# Designing an antibody Fv against an Archangium aromatase/cyclase

The target is an aromatase/cyclase from Archangium, possibly a single domain of it: METSVKNEIVIKQSPDIVYRCCTQVESWPQVFPTCLEVKQNAVNGNTREVIMEMTVSNAFGTNTIRSHRHYEHERQHIQFKMLTVPPQFAGMHGTWSVEPCEGGSRLVVIHTFEPAQPTAQAREELKRNVYVNTDQVLTHLKAWAERN

The starting Fv, with heavy (H:) and light (L:) chains each numbered sequentially: VH: QVQLQQSDAELVKPGASVKISCKASGYTFTFFAMHWAKQKPEQGLEWIGYINPADGETKYNEKFKGKATLTADKSSSTAYMQLNSLTSEDSAVYFCKRGALGHWGQGTTLTVSS VL: DIQMTQSPASLSVSVGETVTITCRASENVFRGLAWYQQKQGKSPQLLVYAARRLDDGVPSRFSGSGSGTQYSLKINSLQSEDFGSYYCQHSNGLPFTFGGGTRLEIK

This is the structural model for those sequences.
């Protein structure tokens, strides 16, 4: 049974700028203190399909993860699936969505995952950690997007 | 159930070294970093550092570099903290904890007697 | 290093009162802030994470708030089991420093 975590944040900035912050991942090491390195490369020349490789350092330690991201620019929507996961997970996928709202944008991030140890305790602990990490990422992204 | 069992209280002389253990059970040891903290009654809690048991990576609070050395043994699911060149300022309760927000060990009291 | 300044250092209150403890960071910690409760002779226990989210099993009389450099823990209608020490800790980069603590005592 998969577990989902939803995070959202309101950003006082246009949806186009917020979405750009979500896709220009090469800037992330200067924005997120947990992001040490990142790169993305198009799959077979299709810039809407990328393999992202990111090295993160957080409470789980330092991990290099690879993911496949699908960009739906017209909907300001990103689907992703992890190709490699930290050892606590058996798999993860999710979405990033930018929605216009009064005064700016609503950024919604959904992570859907299966714990490597599929127990109720592991699910609750990983939900908490995913929520915390994502909340902090979104809070940094908000500060970054609003500076423009 | 997650349990972190720390080694017994230690009474040591100044200048000695001590190695405090933290044996983990109830989860896969390599899945979470093991953090360590120091607590003195008058000074509260200080974060010492962590070790990632999967690959041995360590990060330290600068205040504790040279004082503390963190290691982990995957085969016994045990994390260790060695404290060197002990002084009375090192007398404290030391905790291990699983991850930044995880479970805490029961604490190990270290007394450095002059 | 991010310094965490916690106030008050101690507080003497009666059961039923409302208490607010504050934690100020020397720089923005981007809601990467947790609150711990520690009863005498025990290990710390998590109350609040991500500045405002209650850990499972924590009574709803506890609440966390704040952003940027200013964060608070509020305890409504204080109960006898709430006496002890409280600590904040940030998680916005190394080192993960703690606040100096607040001792909550029975008046």

All structures and binding effects here are computed predictions, not experimental measurements.

## Trial 1: L:V29H

How does L:V29H, in CDR-L1, compare with the starting design, our first reference? It is predicted to bind far worse. L:V29 hydrogen-bonds to target Q136 through its backbone, whereas the variant cannot be placed reliably on the target. Histidine has the same backbone atoms, so its bulkier, polar side chain may instead disturb the loop's shape. The reference stays.

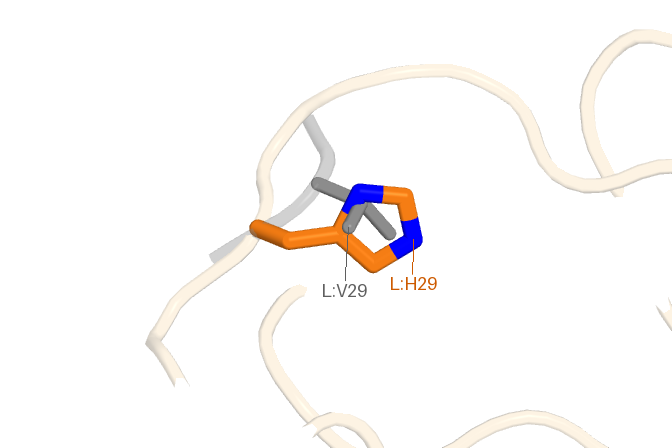
L:V29H overlaid on the earlier pose, with the old side chain gray and the new one orange; target residues, blue in close-ups, are too distant to appear. Each close-up shows one of several predicted models, with close polar atoms joined by dashes; only those that persist from model to model count as bonds in the text.

## Trial 2: L:F30I and L:G32A

What happens when CDR-L1 takes both L:F30I and L:G32A? The pair is expected to reduce affinity sharply. In the reference, L:F30 rests against target T139 and H140, and L:G32 grazes Q136. The variant has no dependable binding position. Either the lost ring or the added methyl group could be responsible, and neither replacement is kept.

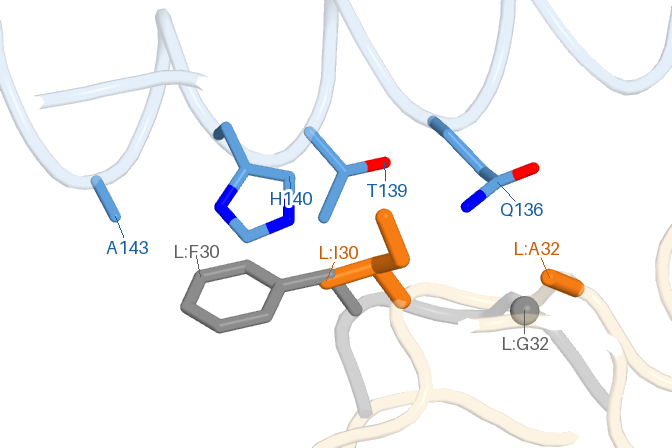
L:F30I and L:G32A with target Q136, T139, H140 and A143.

## Trial 3: H:F32Y and L:R31V

What is the effect of H:F32Y in CDR-H1 together with L:R31V in CDR-L1? This variant is predicted to bind much worse and is set aside. H:F32 lies against target F60, Q88 and L126, while L:R31 forms a salt bridge with target D135 and a hydrogen bond with T139. Valine can make neither bond, and tyrosine brings a hydroxyl to a partly nonpolar site. With no trustworthy pose, the cause remains open.

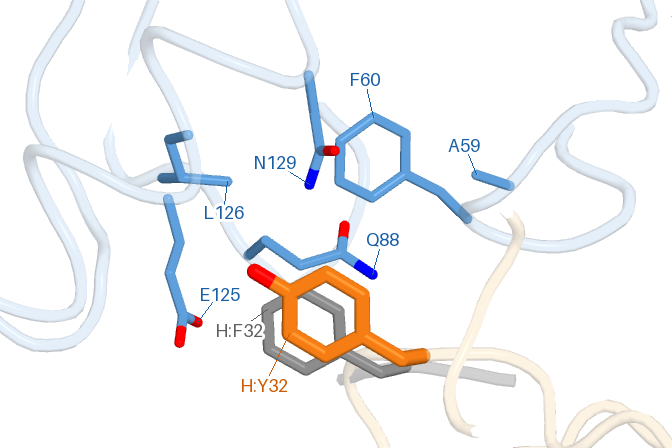
H:F32Y with target A59, F60, Q88, E125, L126 and N129.

## Trial 4: L:N92V

How does L:N92V, in CDR-L3, fare? It is expected to reduce affinity greatly. L:N92 hydrogen-bonds to target Q136 and H140, which valine's hydrocarbon side chain cannot do. That loss plausibly explains why the variant finds no convincing placement. The reference is unchanged.

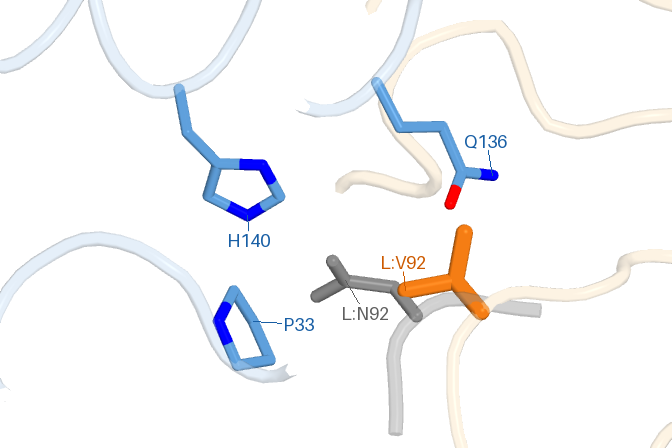
L:N92V with target P33, Q136 and H140.

## Trial 5: L:N92E

What does L:N92E do at the same position? It is predicted to bind far better and becomes the reference. Glutamate keeps asparagine's hydrogen bonds to target Q136 and H140. Elsewhere, H:F32 loses touch with target Q88, and H:E57 loses a hydrogen bond to T62. The contacts alone do not explain the gain, though glutamate's longer reach or negative charge may suit its partners better.

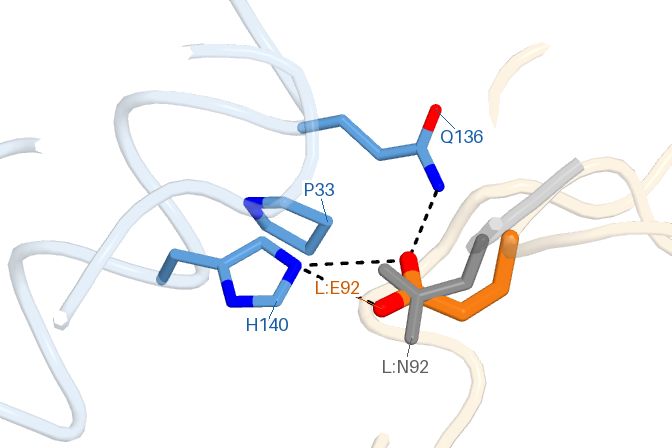
L:N92E with target P33, Q136 and H140.

## Trial 6: L:A50V

What follows from L:A50V in CDR-L2? The replacement is expected to reduce affinity, so alanine stays. L:A50 touches target Y131 and D135, and valine adds V132. H:E57 regains its hydrogen bond to target T62, but H:V2 leaves Q121 and the L:V29 backbone loses its bond to Q136. The branched side chain may push the Fv out of position along this helix.

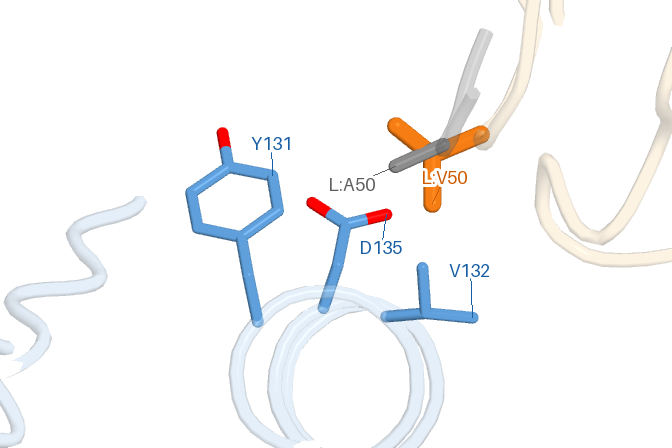
L:A50V with target Y131, V132 and D135.

## Trial 7: L:F30T

How does L:F30T compare with the reference? It is predicted to bind far worse and is dropped. Phenylalanine covers T139 and H140 on a target helix, and with threonine the complex has no reliable arrangement. A short, polar side chain probably cannot supply the ring's broad contact surface.

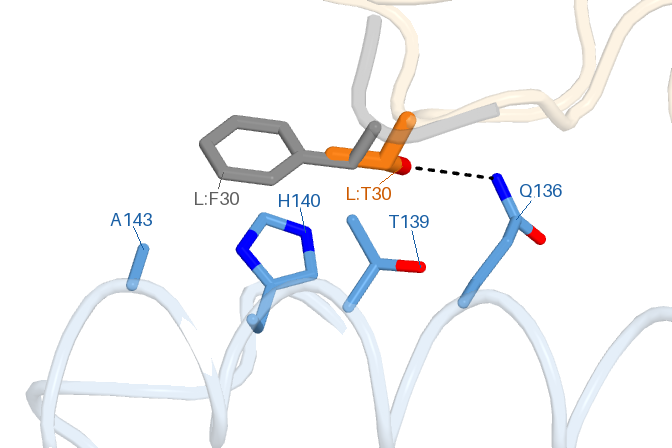
L:F30T with target Q136, T139, H140 and A143.

## Trial 8: H:A33P

What comes of H:A33P in CDR-H1? It is expected to enhance affinity and joins L:N92E in the new reference. Before the replacement, H:A33 has no consistent target contact, whereas proline sits against F60 in a target loop. H:F32 also gains contact with target L126, and H:E57 hydrogen-bonds to T62, including its backbone. Proline's ring may both provide nonpolar surface and stiffen CDR-H1 in a useful shape.

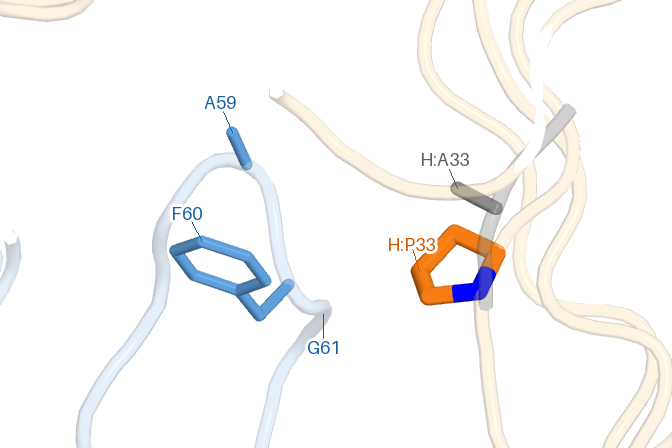
H:A33P with target A59, F60 and G61.

## Trial 9: H:F32K and L:R31Y

How do H:F32K and L:R31Y perform together? They are expected to reduce affinity severely, and no credible pose emerges. In the reference, H:F32 lies against target E125 and L126, and L:R31 bonds to target D135 and T139. Lysine gives up the aromatic surface, while tyrosine gives up the salt bridge. As in trial 3, the effects cannot be separated, and both replacements are discarded.

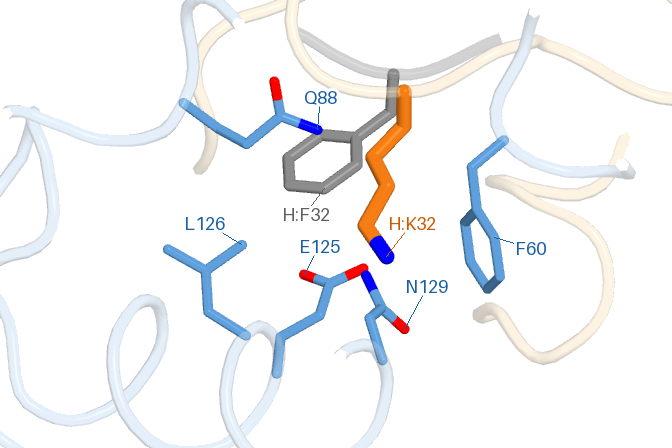
H:F32K overlaid on the earlier pose, with target F60, Q88, E125, L126 and N129.

## Trial 10: L:F30G

What is the result of L:F30G? The variant is predicted to bind much worse, leaving the reference in place. Glycine has no side chain to lay against target T139 and H140, and it may also loosen CDR-L1. The variant's position on the target becomes uncertain.

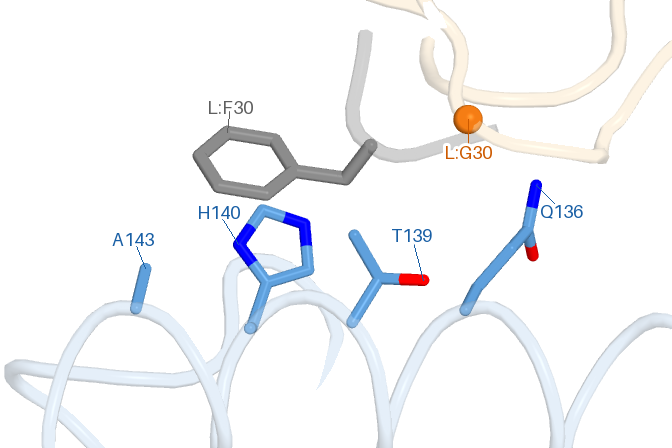
L:F30G with target Q136, T139, H140 and A143.

## Trial 11: L:D55N

Where does L:D55N, in CDR-L2, leave the design? It is predicted to bind about as well as the reference, which is retained. Aspartate's salt bridge with target R128 gives way to a glancing contact from neutral asparagine, and the H:F31 backbone loses a hydrogen bond to target Q88. The salt bridge seems to contribute little, perhaps because water competes for both charges.

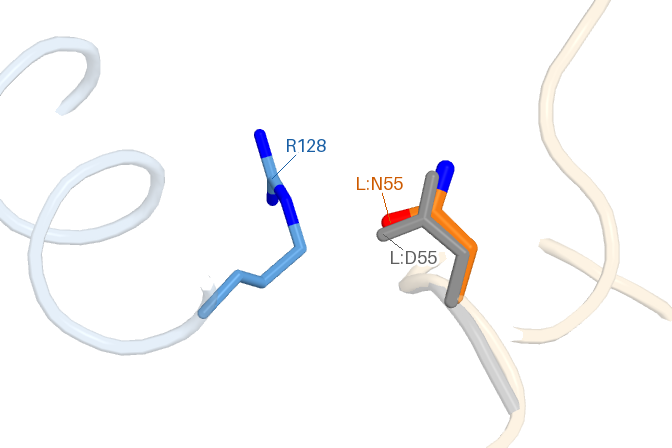
L:D55N with target R128.

## Trial 12: L:F30L

What does L:F30L do to the design? It is expected to reduce affinity drastically and is not adopted. Leucine is large and nonpolar, yet exchanging it for the ring against target T139 and H140 leaves no well-defined pose. Taken with threonine and glycine, this suggests that the site needs a flat aromatic face, and that hydrophobicity alone is insufficient.

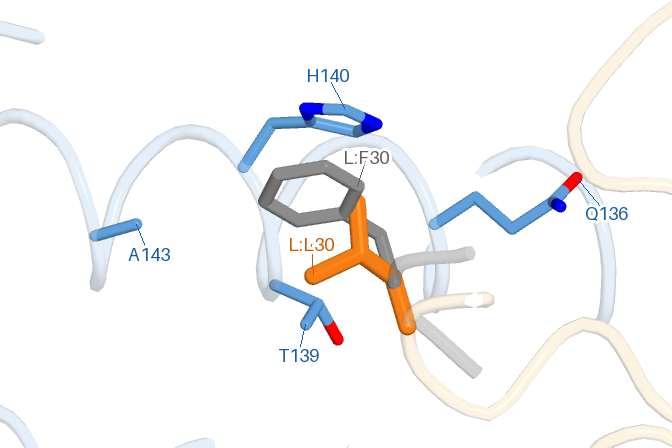
L:F30L with target Q136, T139, H140 and A143.

## Trial 13: H:R98H and H:A100F

How does CDR-H3 respond to H:R98H with H:A100F? The variant is predicted to bind better and becomes the reference. H:R98's salt bridge with target E125 turns into a hydrogen bond and close contact from histidine. H:F100 meets target A59 and F60, as alanine does, but offers a larger, aromatic surface. The H:L101 backbone gains a hydrogen bond to target R128, while the H:F31 backbone loses its bond to Q88. Closer packing may explain the gain, but neither replacement can be credited alone.

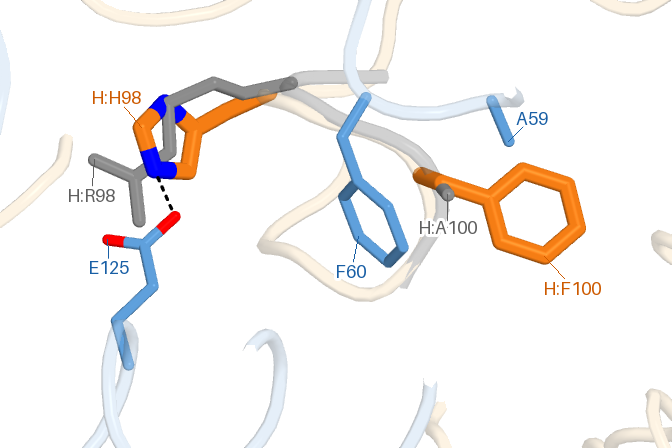
H:A100F and H:R98H with target A59, F60 and E125.

## Trial 14: L:G32K

What happens with L:G32K in CDR-L1? It is predicted to bind far worse, so glycine remains. Lysine presses against target Q136, which glycine only brushes. H:F31 regains its backbone bond to target Q88 and H:F32 reaches F60, but H:H35 loses its hydrogen bond and packing with A59, and H:E57 loses a bond to T62. These distant changes suggest that the long side chain shifts the whole Fv.

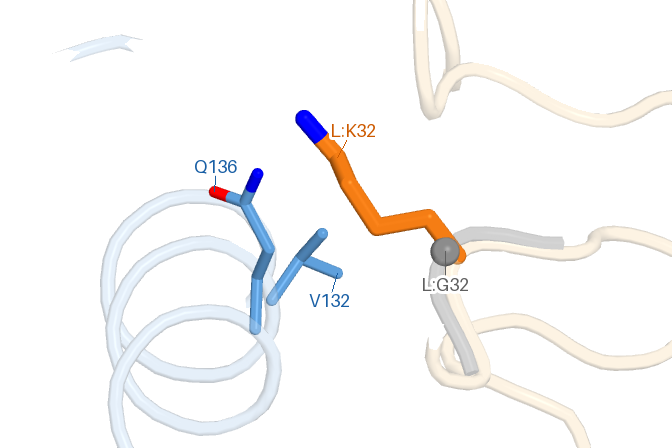
L:G32K with target V132 and Q136.

## The final design

The best design comes from trial 13 and carries L:N92E, H:A33P, H:R98H and H:A100F. It is predicted to bind far better than the starting Fv, with a confidently modelled interface.

Its sequence is: VH: QVQLQQSDAELVKPGASVKISCKASGYTFTFFPMHWAKQKPEQGLEWIGYINPADGETKYNEKFKGKATLTADKSSSTAYMQLNSLTSEDSAVYFCKHGFLGHWGQGTTLTVSS VL: DIQMTQSPASLSVSVGETVTITCRASENVFRGLAWYQQKQGKSPQLLVYAARRLDDGVPSRFSGSGSGTQYSLKINSLQSEDFGSYYCQHSEGLPFTFGGGTRLEIK

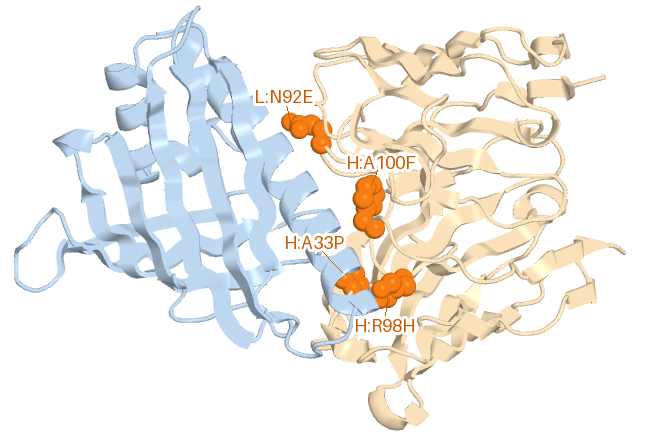
The final complex, with the target pale blue, the binder pale orange and side chains that differ from the start as orange spheres.

## What this target wants from a binder

Along the target's helical stretch from Y131 to H140, the predictions favor phenylalanine at L:30 against T139 and H140, and a hydrogen-bonding side chain at L:92 facing Q136 and H140, with glutamate the best tried. They also favor keeping L:V29 and the small L:G32 and L:A50.

At the target's A59–F60 loop, the favored design has nonpolar rings: proline at H:33 and phenylalanine at H:100, the latter tested only alongside H:R98H, which faces E125. Keeping H:F32 against target L126 and L:R31 paired with D135 is prudent, although these two are only ever replaced together. The charge at L:55 appears dispensable.

The predictions argue against nonaromatic residues at L:30, valine at L:92, and added bulk at L:29, L:32 or L:50, where even a new local contact can come with losses elsewhere in the interface.